The target was a serine protease from Myxococcota, possibly just one domain of it: MPVTVDNSGDIETFCQNSPVSVGDPIRLVFRAYEEATAPFNVRIRSPGGKVIFERVLRELPTGQPQSAPAVEFSASAAGEYRLEIKQLYGKQRGEAVLHVRLS

The starting nanobody, numbered sequentially along its chain: QVQLQESGGGLVQAGGSLRLSCAASGGTDPIRAMAWFRQAPGKAREFAAGIEWSSGSTDYEDSVKGRFTISRDNAKNTMYLQMNSLKPEDTAVYYCAASDWLVEDDPFHEEVFDYWGKGTQVTVSS

Structure prediction before any mutation:
Amino acid sequence: MPVTVDNSGDIETFCQNSPVSVGDPIRLVFRAYEEATAPFNVRIRSPGGKVIFERVLRELPTGQPQSAPAVEFSASAAGEYRLEIKQLYGKQRGEAVLHVRLS
Amino acid sequence: QVQLQESGGGLVQAGGSLRLSCAASGGTDPIRAMAWFRQAPGKAREFAAGIEWSSGSTDYEDSVKGRFTISRDNAKNTMYLQMNSLKPEDTAVYYCAASDWLVEDDPFHEEVFDYWGKGTQVTVSS
């Protein structure tokens, strides 16, 4: 299951396990391009626009995309999943489009 | 996008009362928190009162506590601020703010709010 990620903003999203094995969740990590104080709020929308994942993260492993995944979620359909991440008490934020294909 | 429409501002004598309203519309996600911030002439914008939408939990800046009451109408997506015993130092532009993000221990921190009204003037004459 190929997953590609188009990033914008201050915080970048990376897929650790593309192509994703059938039955496995999509595993994501994040990187702030500058020092960013936790916590962060993450929200993922399905291709239909519904929020399917929402969580407050107490840390982001900055500059360490191979650390343990910060977020895991299961895609039920192919398409464009939209991720938003926002520093809760600060100004840094990021957006990502996750292109999920069920090949 | 959430749009916020304030109403109820105006001129009132000290000791008087006003009720502010803020109607939220648009947006695809539930509102999680709303608040009133105020900005007096020549001062920074400051928190006045806030409400967590689902729980109804409220908080107030110390100088308004006991005089101001924040409330909500879930069906209308509208927040109210009842302002009693008004003082000249309450003179400010009052801004409605809203967030559709999941909130934490400091839910009324100014940076939580992505959506802001244009403000309504409250003037309290002595």

Nobody measured binding here; every structure and outcome was a computed prediction.

## Design 1

We began with phenylalanine in place of both Leu102 and His109 in the binder's CDR3. Leu102 lay against the target's Glu54 and Val56, its backbone hydrogen-bonded to Asn41 and Glu54, while His109 touched the target's Tyr89. The pair probably impaired binding severely. No reliable complex emerged, so neither change could be blamed individually.

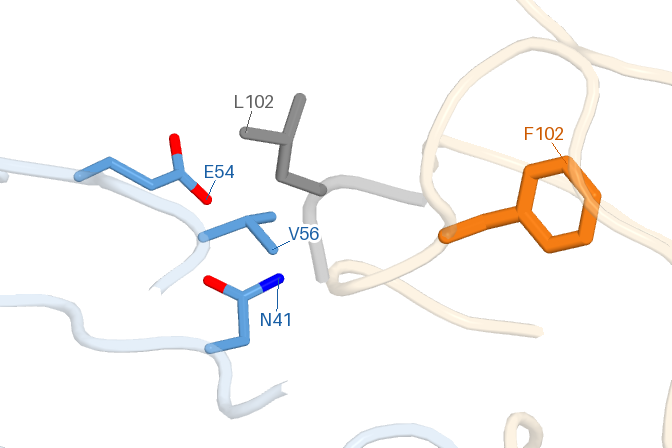
Phenylalanine in place of Leu102, overlaid on the earlier pose, with the old side chain gray, the new orange, and target residues Asn41, Glu54 and Val56 blue. Only one of the repeated predictions is pictured each time, with dashes for its possible hydrogen bonds; the text follows the consensus of the predictions, so the two can differ.

## Design 2

Next came aspartate in place of Glu111, a CDR3 residue that rested on the target's loop from Tyr89 to Lys91 and made a backbone hydrogen bond to Lys86. Upon this change, the complex was predicted to form more readily, giving a new running best. Asp111 kept those contacts, adding a hydrogen bond to the target's Gly90 backbone and a salt bridge with Lys91. The shorter side chain seemingly fitted this loop better.

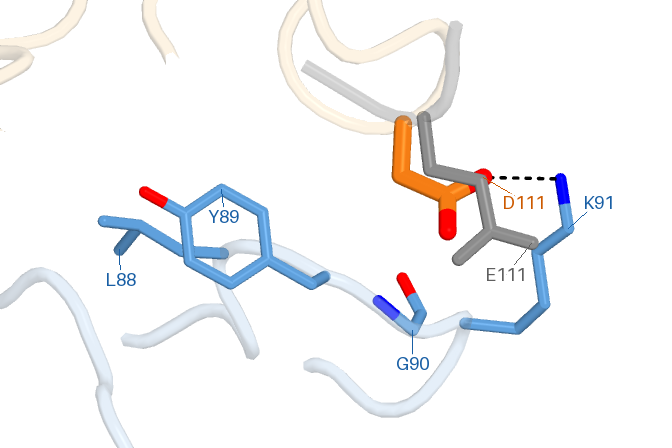
Aspartate in place of Glu111, with target residues Tyr89, Gly90 and Lys91.

## Design 3

In the binder's CDR1, arginine went in place of Thr28, which only grazed the target's Arg45. Think of this as a neutral change for predicted binding; it was not kept. Arg28 leaned on the target's Arg45, where repulsion between like charges may have offset the added contact.

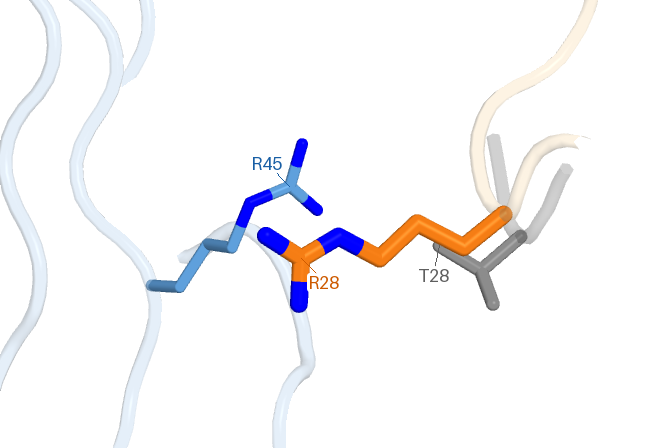
Arginine in place of Thr28, with the target's Arg45.

## Design 4

Back in CDR3, glutamate went in place of Asp106, which touched the target's Tyr89 and bonded to it through the backbone. Against the running best, this design likely won on binding, and took over. Glu106 made the same contacts, but the binder's Leu102, Glu104 and Asp105 gained contacts with the target's Arg55, Leu88 and Tyr89, respectively. The longer side chain may have let CDR3 settle differently.

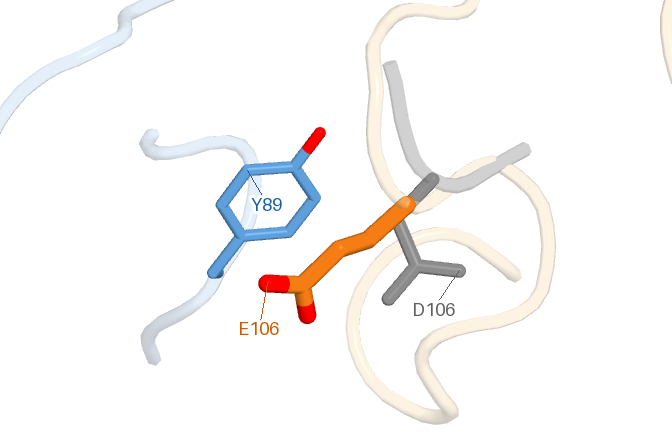
Glutamate in place of Asp106, with the target's Tyr89.

## Design 5

Glutamate then returned in place of the binder's Asp111, which held the target's Gly90 backbone and Lys91. The modelled complex bound less tightly than the running best, so aspartate stayed. Glu111 retained the salt bridge but lost the Gly90 hydrogen bond, suggesting that length mattered here.

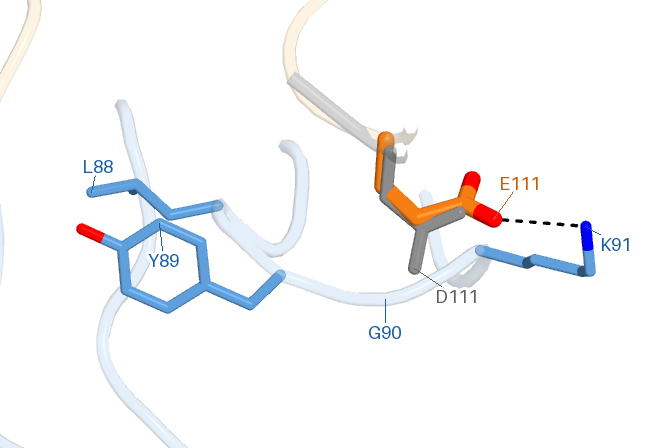
Glutamate in place of Asp111, with target residues Tyr89, Gly90 and Lys91.

## Design 6

This design had asparagine in place of Trp101 and phenylalanine in place of Asp105, both in CDR3. Trp101 covered the target's Asn41, Arg43, Glu84 and Lys86; the Asp105 backbone bonded to the target's Tyr89. The predicted binding outlook was strongly negative. Phe105 added packing against Tyr89, but Asn101 touched only the target's Leu88. Losing the broad ring was a plausible cause, though the changes were not separated.

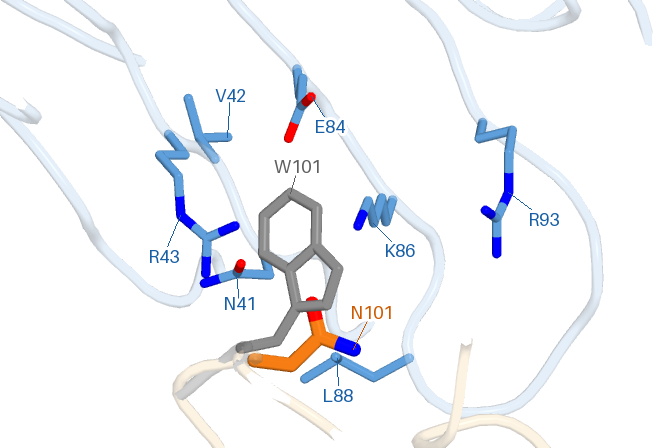
Asparagine in place of Trp101, with target residues Asn41, Arg43, Glu84, Lys86 and Leu88.

## Design 7

Glutamine went in place of the binder's Thr28, at the fringe of the target's Arg45. This probably made no difference to binding, and threonine stayed. Gln28 also just brushed Arg45, so the position apparently contributed little directly.

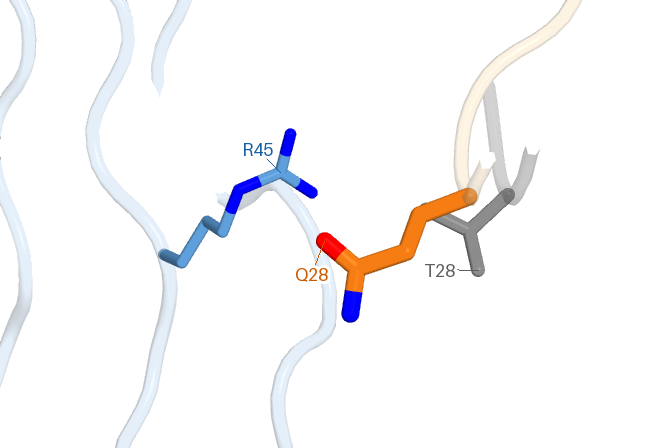
Glutamine in place of Thr28, with the target's Arg45.

## Design 8

Arginine in place of Thr28 now came with threonine in place of Ser99, in CDR3. Thr28 skimmed the target's Arg45, and Ser99 had no lasting target contact. Upon these changes, the complex was expected to form more readily, and both entered the running best.

Neither new residue held the target steadily. However, the binder's Trp101 reached the target's Val42 and its Val112 gained a backbone bond to the target's Lys86, while its Asp105 lost the one to Tyr89. Branched threonine may have shaped CDR3, but it was never tried alone.

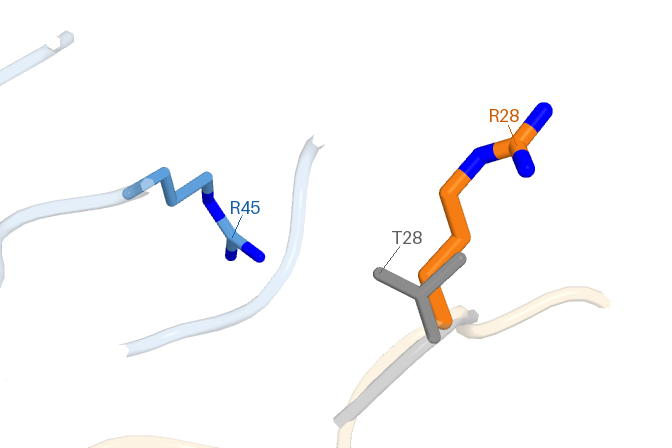
Arginine in place of Thr28, with the target's Arg45.

## Design 9

Here CDR3 carried tyrosine in place of Asp100 and asparagine in place of Leu102. Asp100 formed a salt bridge with the target's Arg43, and Leu102 lay along the target's Glu54, Arg55 and Val56. Think of the pair as a predicted downgrade to binding. Both positions kept their backbone hydrogen bonds, but the salt bridge and the leucine's packing vanished. Either loss could have been responsible.

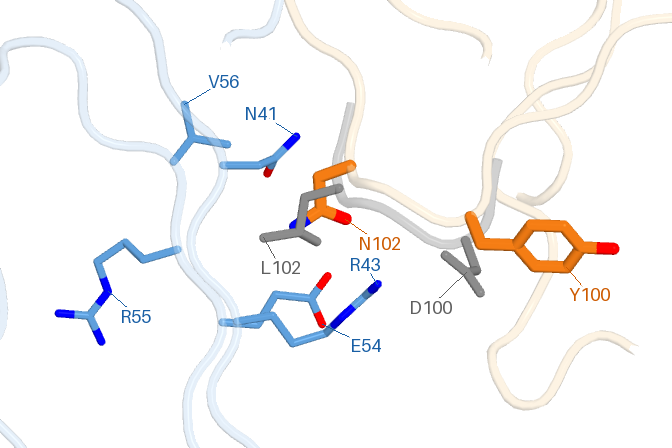
Tyrosine in place of Asp100 and asparagine in place of Leu102, with target residues Arg43, Glu54, Arg55 and Val56.

## Design 10

Histidine went in place of the binder's Trp101, which spanned the target's Asn41, Val42, Arg43, Glu84 and Lys86. Against the running best, it likely lost on binding. His101 no longer reached Val42 or Glu84, and the binder's Val112 lost its bond to the target's Lys86. The smaller ring apparently could not cover this stretch of strands.

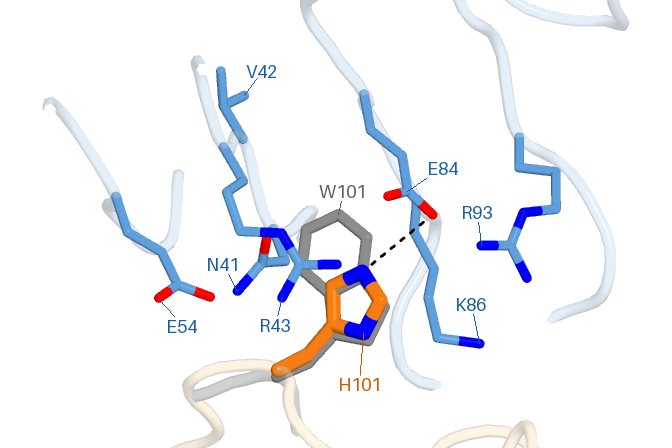
Histidine in place of Trp101, with target residues Asn41, Val42, Arg43, Glu84 and Lys86.

## Design 11

Phenylalanine in place of the binder's Leu102 was now tried alone, where leucine met the target's Glu54, Arg55 and Val56. The computed complex bound less tightly than the running best. Phe102 kept the backbone bond to the target's Asn41 but packed only against Val56. A rigid, flat ring probably followed this strand less well than leucine.

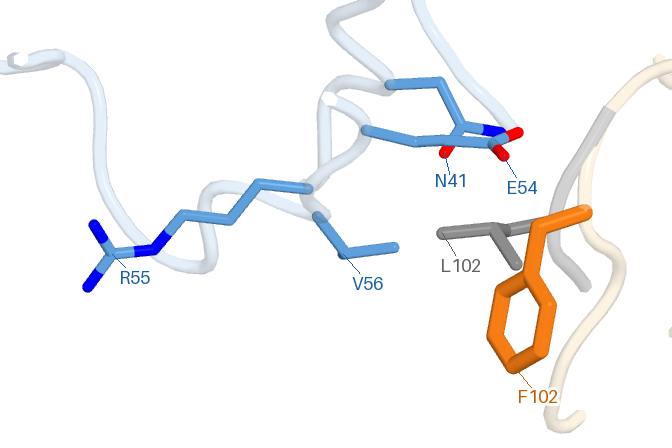
Phenylalanine in place of Leu102, with target residues Asn41, Glu54, Arg55 and Val56.

## Design 12

Next were leucine in place of Asp100 and asparagine in place of Asp114, both in CDR3. Asp100 paired with the target's Arg43, and Asp114 with the target's Lys86 and Arg93. The modelled binding outlook was sharply negative, with no dependable placement for the nanobody. Removing both acids from a positively charged surface was the likely reason, though their shares were unknown.

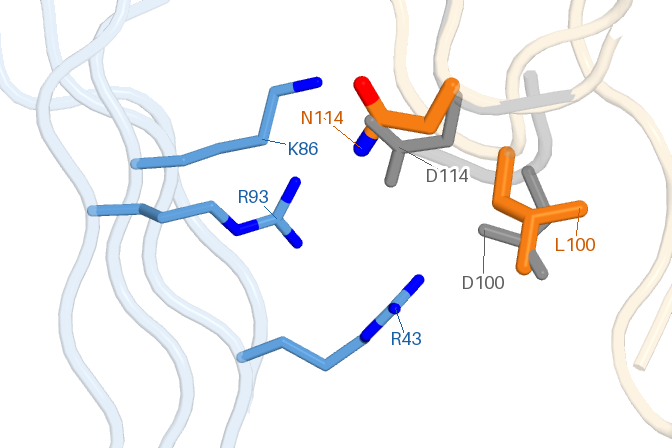
Leucine in place of Asp100 and asparagine in place of Asp114, overlaid on the earlier pose, with target residues Arg43, Lys86 and Arg93.

## Design 13

The binder then took threonine in place of Trp101 and asparagine in place of Asp105. The tryptophan covered the target's strands around Arg43 and Glu84, and Asp105 by now formed a salt bridge with the target's Arg58. Together, the changes probably impaired binding greatly. Thr101 hydrogen-bonded to the target's Lys86 but left Val42, Arg43 and Glu84, while Asn105 traded the salt bridge for a backbone bond to the target's Tyr89. Both losses may have contributed.

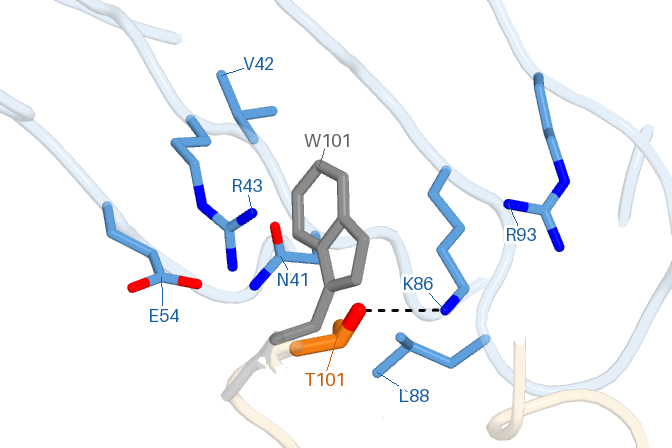
Threonine in place of Trp101, with target residues Asn41, Val42, Arg43 and Lys86.

## Design 14

Asparagine went in place of the binder's Asp111, which bonded to the target's Lys86, Gly90 and Lys91. Upon this change, the complex was predicted to form about as readily, and aspartate stayed. Asn111 gave up those bonds, including the salt bridge, but hydrogen-bonded to the target's Tyr89 backbone. Taken with glutamate's result, this suggested that a short polar side chain mattered more than charge.

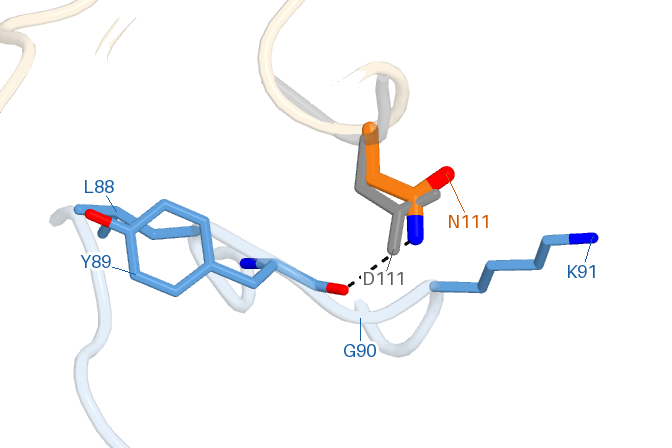
Asparagine in place of Asp111, with target residues Tyr89, Gly90 and Lys91.

## Design 15

Tyrosine went in place of the binder's Trp101, whose contacts included the target's Val42 and Glu84. Think of it as a major downgrade to predicted binding. Tyr101 gained a hydrogen bond to the target's Arg93 but missed Val42 and Glu84, so aromatic character alone seemed insufficient. The contacts did not explain why it fared worse than histidine.

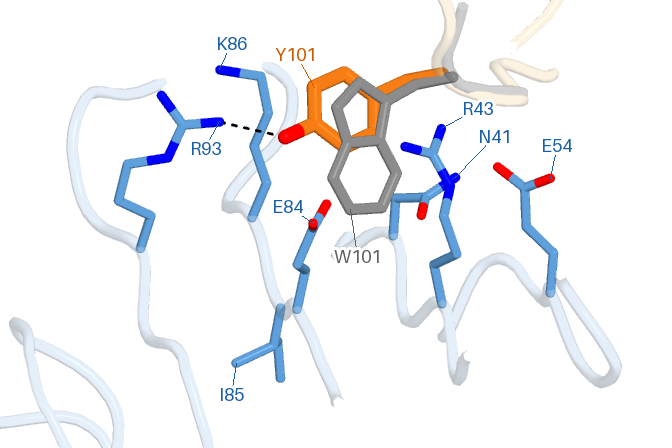
Tyrosine in place of Trp101, with target residues Asn41, Arg43, Glu84, Lys86 and Arg93.

## Design 16

Leucine went in place of the same binder tryptophan, Trp101, which lay across the target's Asn41 to Arg43, Glu84 and Lys86. Against the running best, this design likely lost on binding. Leu101 touched only Asn41 and Lys86. Hydrophobicity apparently could not substitute for the breadth of tryptophan's fused rings.

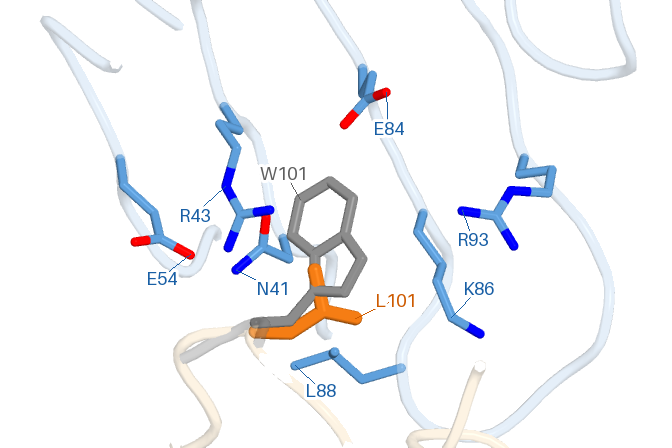
Leucine in place of Trp101, with target residues Asn41, Arg43, Glu84 and Lys86.

## Design 17

In CDR1, proline went in place of Arg32, the salt-bridge partner of the target's Glu54. The predicted complex bound far less tightly than the running best. Pro32 made no persistent contact. The binder's Arg28 picked up Glu54, but its Asp29 lost a salt bridge with the target's Arg45. Proline may have distorted the loop as well as removing a charge.

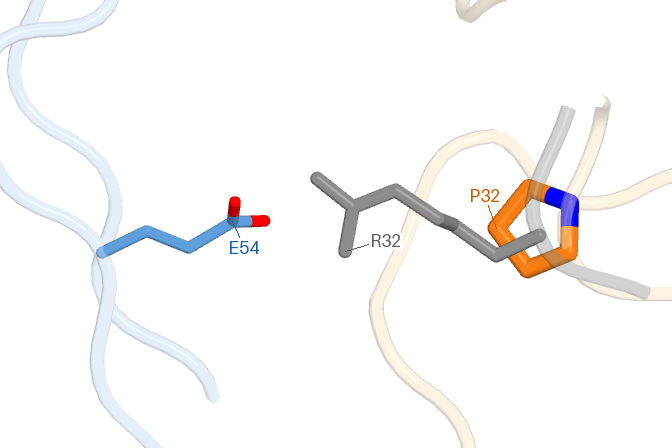
Proline in place of Arg32, with the target's Glu54.

## Design 18

This design combined lysine in place of Arg32 with glutamate in place of Val112. The binder's Arg32 paired with the target's Glu54, while its Val112 touched the target's Tyr89 and made a backbone bond to Lys86. The computed binding outlook was very negative. Both new residues preserved those contacts, yet the binder's Asp105 let go of the target's Arg58, and its Glu106 of Tyr89. Another acid may have unsettled an already acidic CDR3, but neither change was isolated.

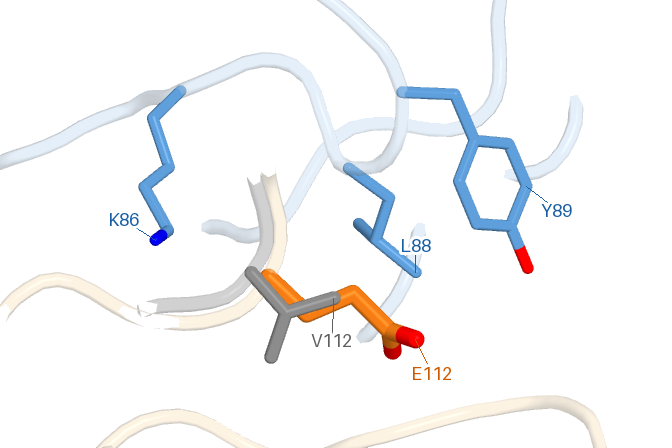
Glutamate in place of Val112, with target residues Lys86, Leu88 and Tyr89.

## Design 19

Tyrosine went in place of the binder's Asp114, which bridged the target's Lys86 and Arg93. This probably impaired binding badly. Tyr114 merely rested against Lys86, and the binder's Asp111 and Val112 lost their backbone bonds to that lysine. The small acid had likely anchored this end of CDR3.

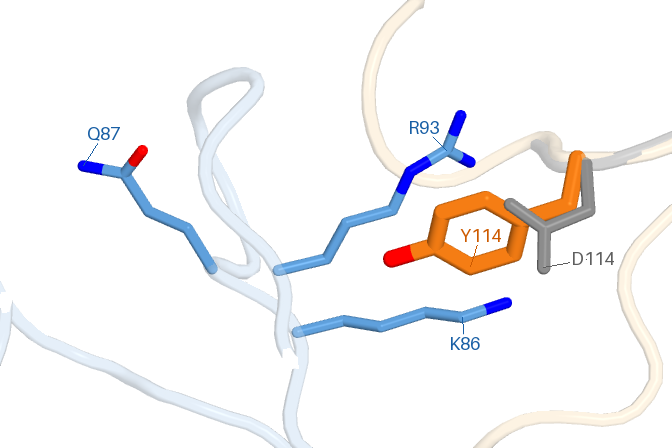
Tyrosine in place of Asp114, with target residues Lys86 and Arg93.

## What the predictions favored

Design 8 finished best, with a confidently modelled interface and far better predicted binding than the start. It carried arginine in place of Thr28, threonine in place of Ser99, glutamate in place of Asp106 and aspartate in place of Glu111.

Its sequence was: QVQLQESGGGLVQAGGSLRLSCAASGGRDPIRAMAWFRQAPGKAREFAAGIEWSSGSTDYEDSVKGRFTISRDNAKNTMYLQMNSLKPEDTAVYYCAATDWLVEDEPFHEDVFDYWGKGTQVTVSS

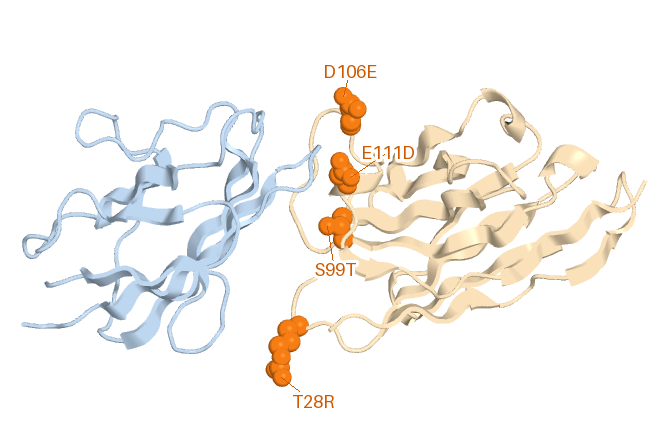
The final complex, with the target pale blue, the binder pale orange and side chains that differ from the start as orange spheres.

The predictions favored a broad tryptophan at binder position 101, across the target's strands, and leucine at 102, along the target's Glu54 to Val56. Around these sat complementary charges: the binder's Asp29 faced the target's Arg45, Asp100 faced Arg43, Glu104 and Asp105 faced Arg58, Asp114 faced Lys86 and Arg93, and Arg32 faced Glu54. Several of these were changed only in pairs or not at all, leaving their individual worth uncertain.

At the target's Tyr89 loop, the predictions preferred glutamate at binder position 106 and a short polar residue at 111, with His109 and Val112 supplying further packing. Position 28 was tolerant. The changes to avoid were smaller side chains at 101, phenylalanine at 102, glutamate at 111, proline at 32, and stripping the acids that faced the target's Arg43, Lys86 and Arg93.